Shaping a helical minibinder against a CARD domain-containing protein

The target was a CARD domain-containing protein from Candidatus Portnoybacteria, possibly a single domain of the full protein. Its site was a largely helical surface, with nonpolar side chains bordered by charged ones and a short loop at the end of the chain. Every structure and binding effect described here came from computation, and none was measured.

The target sequence was: MTKSIEDNLISQLGLDDLPQEKKIELIMKWGNLVQKDIIMRILRELPEKDKKELDELLAEKGENMEDIYKFLENKMPNLDDLVREEIEKFREEIKADAKQLGII

The starting binder, 94 residues long, was: MSERERERARAAFFSFKIFFEVLELIAEILIEKLEKANEKGRKKAKEFLKAALEVLEAMLPQFEEFVEENGGSEKYRRLIEEFKDLIAEIRRYA

The predicted pose of the binder on its target:
Amino acid sequence: MTKSIEDNLISQLGLDDLPQEKKIELIMKWGNLVQKDIIMRILRELPEKDKKELDELLAEKGENMEDIYKFLENKMPNLDDLVREEIEKFREEIKADAKQLGII
Amino acid sequence: MSERERERARAAFFSFKIFFEVLELIAEILIEKLEKANEKGRKKAKEFLKAALEVLEAMLPQFEEFVEENGGSEKYRRLIEEFKDLIAEIRRYA
Repeated sequence: MTKSIEDNLISQLGLDDLPQEKKIELIMKWGNLVQKDIIMRILRELPEKDKKELDELLAEKGENMEDIYKFLENKMPNLDDLVREEIEKFREEIKADAKQLGII
Repeated sequence: MSERERERARAAFFSFKIFFEVLELIAEILIEKLEKANEKGRKKAKEFLKAALEVLEAMLPQFEEFVEENGGSEKYRRLIEEFKDLIAEIRRYA
């Protein structure tokens, strides 16, 4: 269901003439999805005490990415490896989207 | 450079790094397709590479300004060079 409206637009527009604005929008969507998946994995892998501390930080300061990044860098020395792993997992998803769009 | 400015530089670096790596992955996929595609598929892949180039070209000056304001460490300069290299590579195909 998450892609129903996008699938309809792609079908209606035809893949040969997707407007440049829509191509840029898709690229930004892929970047945002990877970032979201990284955040969800981080939340899954943090110990419960660290998650509780993160919840308190979010409640106090909201979703300030600078504060969240600093907290995560301190708690997760493997953050760079985690990011790399998530980006590589997204390769097949991007290929599937591009194939559906007729790009590949 | 203050501690808050250093924190902002680290946050910006992480975000630009994620998007750079996604764009690099997209470019790799599209360039590989160019080698195997017919004329219609090649045209589609080139149009998408142009969109990726527009995103990269918009991001680079923002990142360069951020790095200049925050002291230009070697880690950040290396990422700037990687952005420029990817832009140049995409331009050869698009």

The binder met the target through its first and second helices. Each candidate was built from, and compared with, the best design up to that point, which we will call the parent sequence.

We began with L30P, which was predicted to leave the binder's hold far looser. Leu30, in the first helix, had rested against the target's Ile103, and with proline no reliable bound arrangement emerged. Proline cannot donate a backbone hydrogen bond, so it probably disturbed the helix.

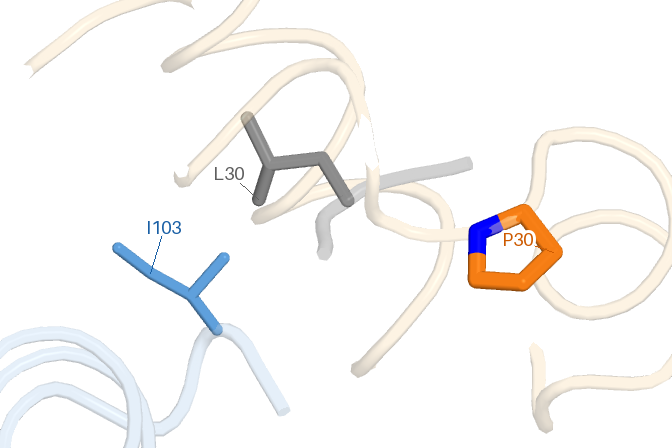
L30P near the target's Ile103, with the variant laid onto the earlier pose, the old side chain gray, the new one orange and target residues blue. Here and below, any dashes link polar atoms that lie close in one sampled model; the text goes by what most predictions agree on, which may be fewer bonds.

For I18L, the prediction was strongly affinity-reducing. Ile18, in the first helix, had touched the target's Gln35 and Ile38, whereas the leucine variant could not be placed with confidence. The two side chains differ in branching rather than size, which suggested that shape mattered here.

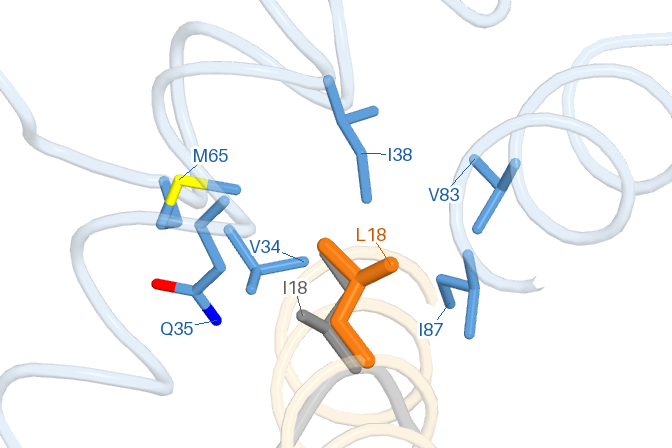
I18L among the target's Val34, Gln35, Ile38, Val83 and Ile87.

All told, the A51P variant was predicted to bind much more weakly. Ala51 had sat against the target's Lys23, and the variant found no convincing pose. Alanine suits a helix well, and proline plausibly bent the second helix where it met the target.

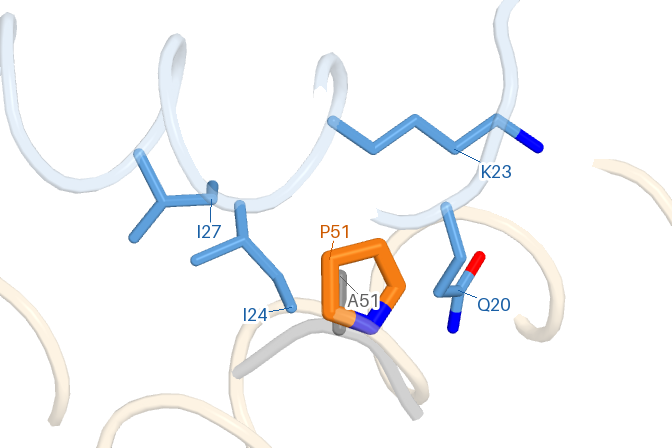
A51P beside the target's Gln20, Lys23, Ile24 and Ile27.

What I29P did to modelled binding was reduce it sharply. Ile29, in the first helix, had nestled among the target's Ile94, Lys95 and Ile104. The variant's placement was uncertain, probably because proline both removed nonpolar bulk and strained the backbone.

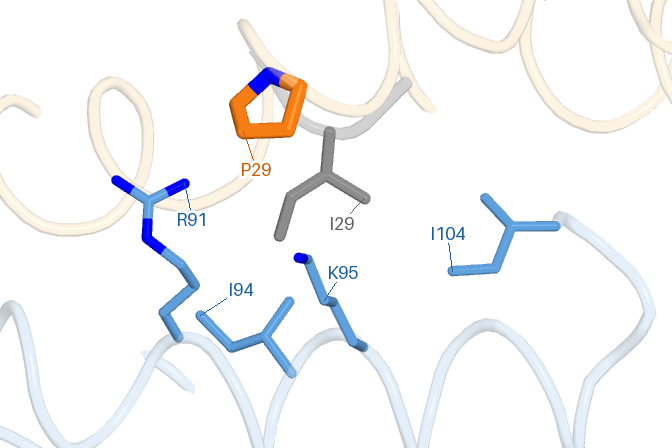
I29P near the target's Arg91, Ile94, Lys95 and Ile104, with the variant laid onto the earlier pose.

With S15F, K44R and E47D together, predicted engagement intensified greatly, and this candidate became the parent sequence. Ser15, in the first helix, had made no lasting contact. Phe15 reached the target's Ile39, Met65 and Tyr69 and formed a backbone hydrogen bond with Gln35, plausibly covering nonpolar surface that serine had left unused.

In the second helix, Lys44 had only grazed the target, while Arg44 formed a salt bridge with its Asp16, hydrogen-bonded to the Gly102 backbone and leaned on Ile103. Asp47 kept glutamate's salt bridge to the target's Lys23 and added a backbone hydrogen bond with Gln20. The whole pose also shifted, and no one mutation could be given the credit.

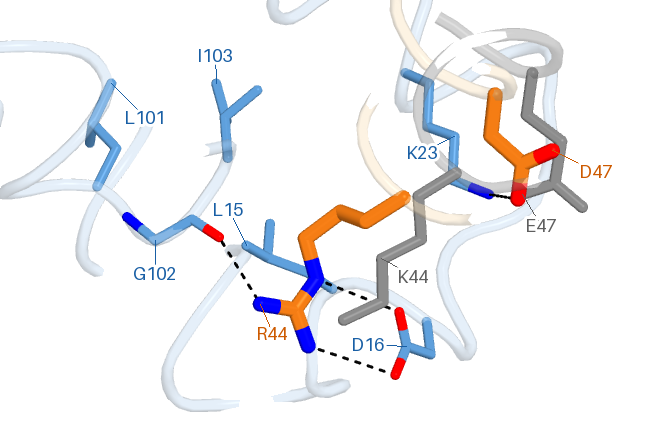
K44R and E47D with the target's Asp16, Lys23, Gly102 and Ile103.

Once E7N was introduced, binding was expected to decrease. Glu7, early in the first helix, had formed a salt bridge with the target's Lys70, and neutral Asn7 held no steady contact. Losing that charge pair was a likely cause, although the binder's Glu32 also lost its bridge to the target's Lys95.

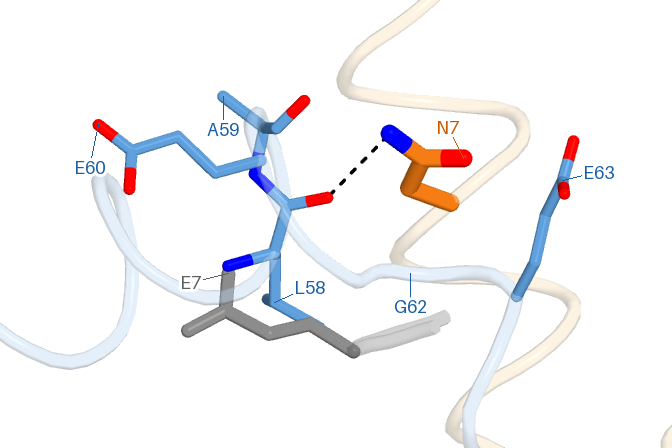
E7N with the target's Leu58, Ala59, Glu60, Gly62 and Glu63, the old binder laid onto the new pose.

K33E left the predicted hold tighter and was carried forward in the new parent sequence. Lysine and glutamate at this first-helix position both touched the target's Ile104, so the local contacts did not explain the gain. Elsewhere, the binder's Arg44 reached the target's Gln12, and Lys75 in the third helix paired with the target's Asp80.

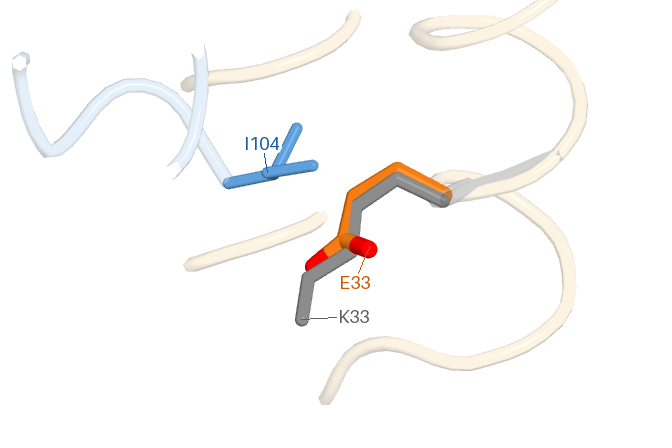
K33E beside the target's Ile104.

The combination of F14Y, V22I and E33I, all in the first helix, was predicted to be affinity-reducing. Phe14 had lain against the target's Ile39, Tyr69, Leu79 and Val83, and tyrosine gave up Ile39 while hydrogen-bonding to Asp80. Ile22 kept valine's contact with the target's Val34 but traded Gly31 for Gln35 and Ile38, and Ile33 spread to Leu13 and Ile103. Meanwhile, the binder's Glu21 and Leu25 left the target's Ile87. The new contacts apparently did not offset the losses, though no single mutation could be blamed.

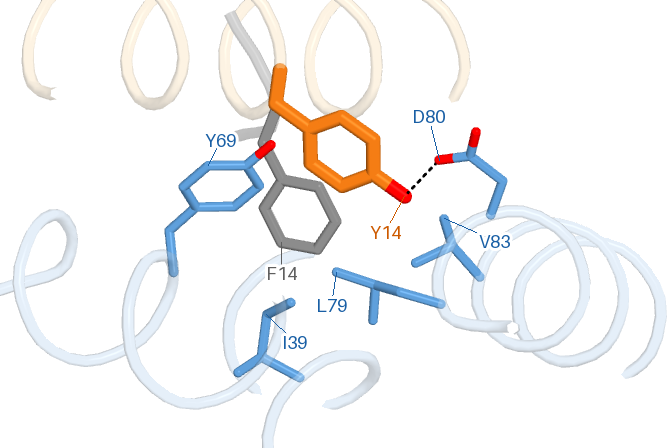
F14Y among the target's Ile39, Tyr69, Leu79, Asp80 and Val83.

On balance, the F19M variant was predicted to bind about as well as the parent sequence, which stayed in place. Phe19, in the first helix, had covered the target's Gly31, Asn32 and Gln35, and methionine kept Gly31 and Asn32. This fairly polar patch did not seem to need an aromatic ring.

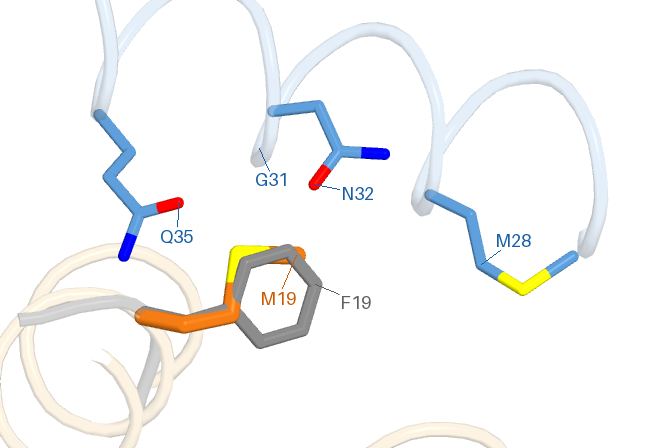
F19M beside the target's Met28, Gly31, Asn32 and Gln35.

I29M did essentially nothing to computed binding and was not kept. Methionine preserved isoleucine's contacts with the target's Ile94 and Lys95 and reached on to Trp30, Ala98 and Ile104, while the binder's Lys75 lost its salt bridge. The position seemed to have room for a longer nonpolar side chain without rewarding it.

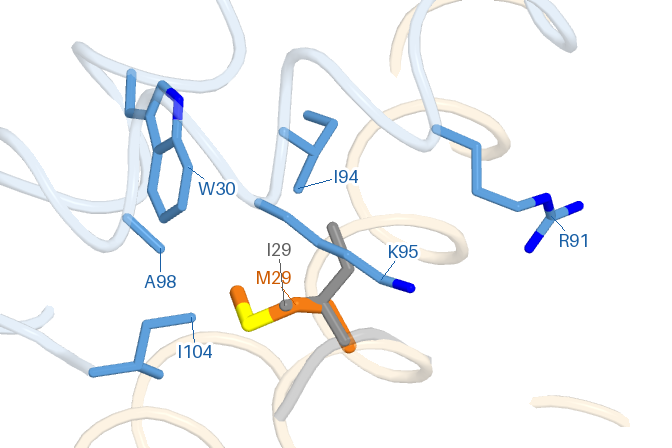
I29M among the target's Trp30, Ile94, Lys95, Ala98 and Ile104.

With R8V, E33L and A51S, predicted engagement faded markedly. Arg8, in the first helix, had formed a salt bridge with the target's Glu66, which valine hardly reached. Leu33 added the target's Leu13 and Ile103, and Ser51 kept alanine's contacts with Lys23 and Ile24 while hydrogen-bonding to Gln20. The binder's Leu25, however, slipped off the target's Ile87 and Ile94. That slip and the broken charge pair were plausible costs, but the mutations were not tested separately.

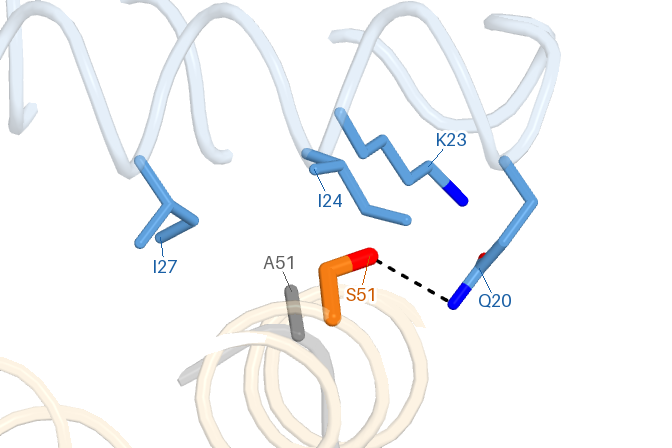
A51S beside the target's Gln20, Lys23, Ile24 and Ile27.

Once R44Y was in place, binding was expected to fall below that of the parent sequence. Tyrosine still touched the target's Asp16 and Ile103 and also met Gly102, but it lost Gln12 and could not reproduce arginine's salt bridge to Asp16. A positive charge probably suited that acidic neighbor better than a neutral ring.

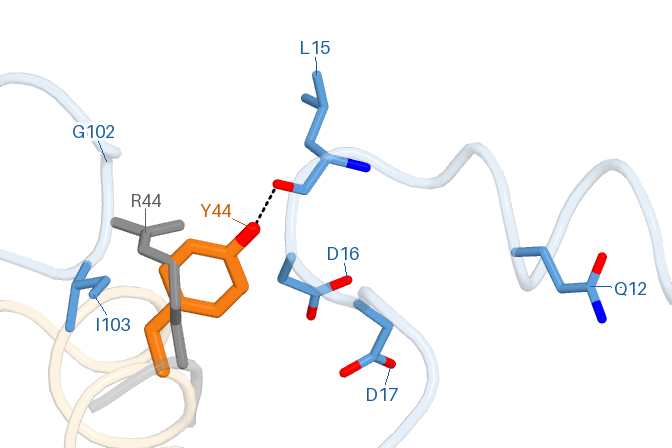
R44Y near the target's Gln12, Asp16, Gly102 and Ile103.

Together, I18A, R44K and D47F left the modelled hold far looser, with no dependable pose. Ile18 had been touching the target's Gln35, Val83 and Ile87, Arg44 had paired with Asp16, and Asp47 with Lys23. Alanine removed nonpolar bulk, lysine kept the charge with fewer hydrogen-bond donors, and phenylalanine removed a negative charge. Any of these might have contributed.

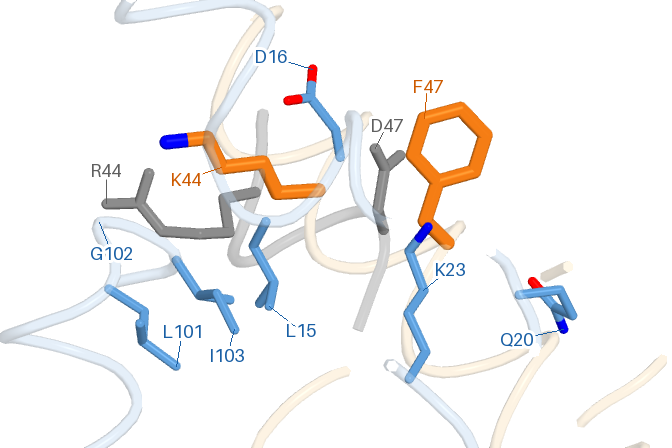
R44K and D47F near the target's Asp16, Gln20, Lys23 and Ile103.

For R10F, E33L and R44T, the prediction was strongly affinity-reducing. Arg10, in the first helix, had touched the target's Tyr69 and formed a salt bridge with Glu73. The binder now shifted, placing Phe10 against the target's Ile39, Leu43 and Leu54. Leu33 touched the target's Ile103 and Ile104, while Thr44 met Leu13 and lacked the Asp16 bridge. The arginines may have helped keep the binder in register, though the effects could not be separated.

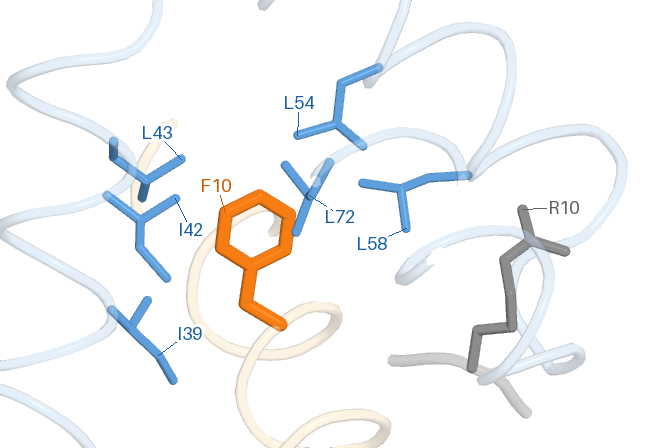
R10F with the target's Ile39, Leu43 and Leu54, the old binder laid onto the new pose.

Overall, the F14I variant was predicted to bind more weakly. Isoleucine retained the target's Tyr69 and Leu79 but lost Ile39 and Val83, and the binder's neighboring Phe15 came away from Ile39 and Met65. The broad phenyl ring appeared to span this nonpolar patch better than a smaller, branched side chain.

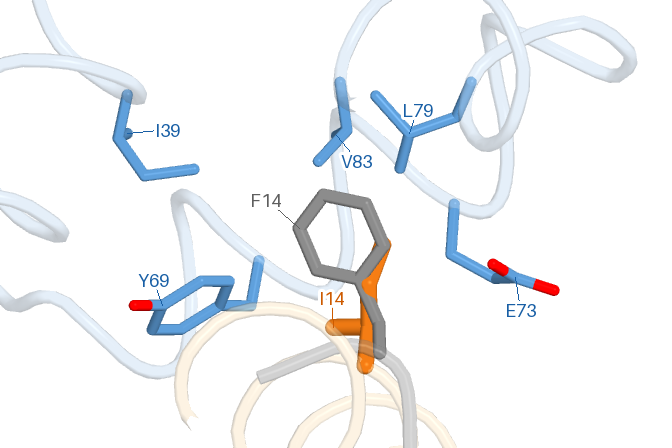
F14I among the target's Ile39, Tyr69, Leu79 and Val83.

What F14L, I26F and F48W jointly did to predicted binding was reduce it. Leu14, like isoleucine, lost the target's Ile39 and Val83. Phe26, in the first helix, extended from the target's Trp30 to Ile27, Ile94 and Ile103. In the second helix, Trp48 kept phenylalanine's contacts with the target's Lys23, Leu26, Ile27 and Ile103, exchanging Leu15 for Leu18. The binder's Arg10 also lost its salt bridge. The result fitted a preference for Phe14 but left the larger rings unjudged individually.

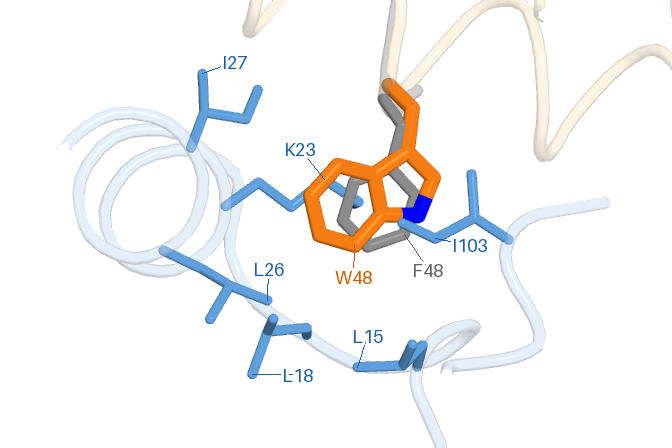
F48W among the target's Leu15, Leu18, Lys23, Leu26, Ile27 and Ile103.

With I26S, predicted engagement faded sharply. Serine still touched the target's Trp30, as isoleucine had, but a small polar group was probably a poor partner for that large ring. Farther along the helix, the binder's Phe14 and Phe15 both lost the target's Ile39, suggesting that the disturbance spread.

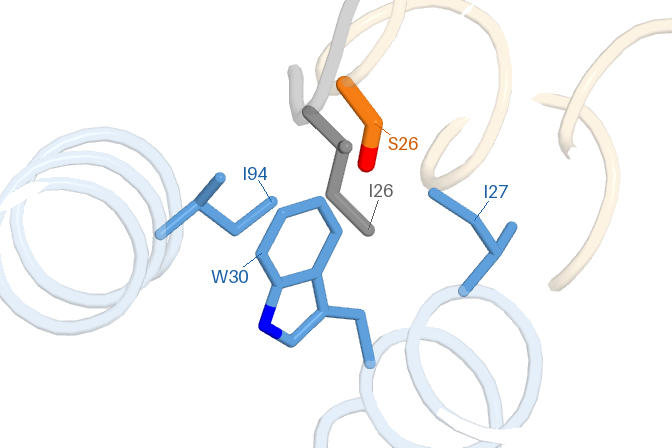
I26S beside the target's Ile27, Trp30 and Ile94.

The best design overall therefore carried S15F, K33E, K44R and E47D. Its interface was modelled with confidence, and it was predicted to bind far better than the starting design.

Its sequence was: MSERERERARAAFFFFKIFFEVLELIAEILIEELEKANEKGRKRAKDFLKAALEVLEAMLPQFEEFVEENGGSEKYRRLIEEFKDLIAEIRRYA

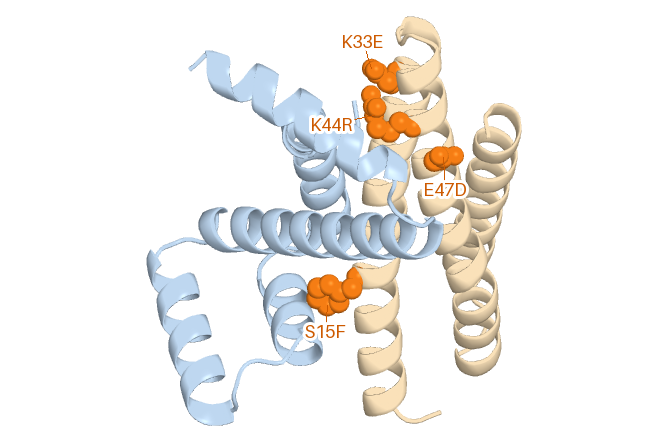
The final complex, with the target pale blue, the binder pale orange and the side chains that differ from the start as orange spheres.

So what did this target want? The predictions favored a nonpolar stripe along the binder's first helix: Phe14 and Phe15 against the target's Ile39 and Tyr69, Ile18 against Val83 and Ile87, and Ile26 against Trp30, accompanied by Val22 and Leu25. Phe48 supplied nonpolar contact from the second helix, and methionine was tolerated at positions 19 and 29.

Around that core, the predictions favored complementary charges, most directly binder Glu7 with target Lys70 and binder Arg44 with target Asp16. The binder's Arg8, Arg10 and Asp47 paired with the target's Glu66, Glu73 and Lys23, although they were only changed in combinations, and glutamate was preferred to lysine at position 33. The predictions argued against proline in the contacting helices, leucine at position 18, a smaller side chain at 14, serine at 26, and trading salt bridges for extra nonpolar contact.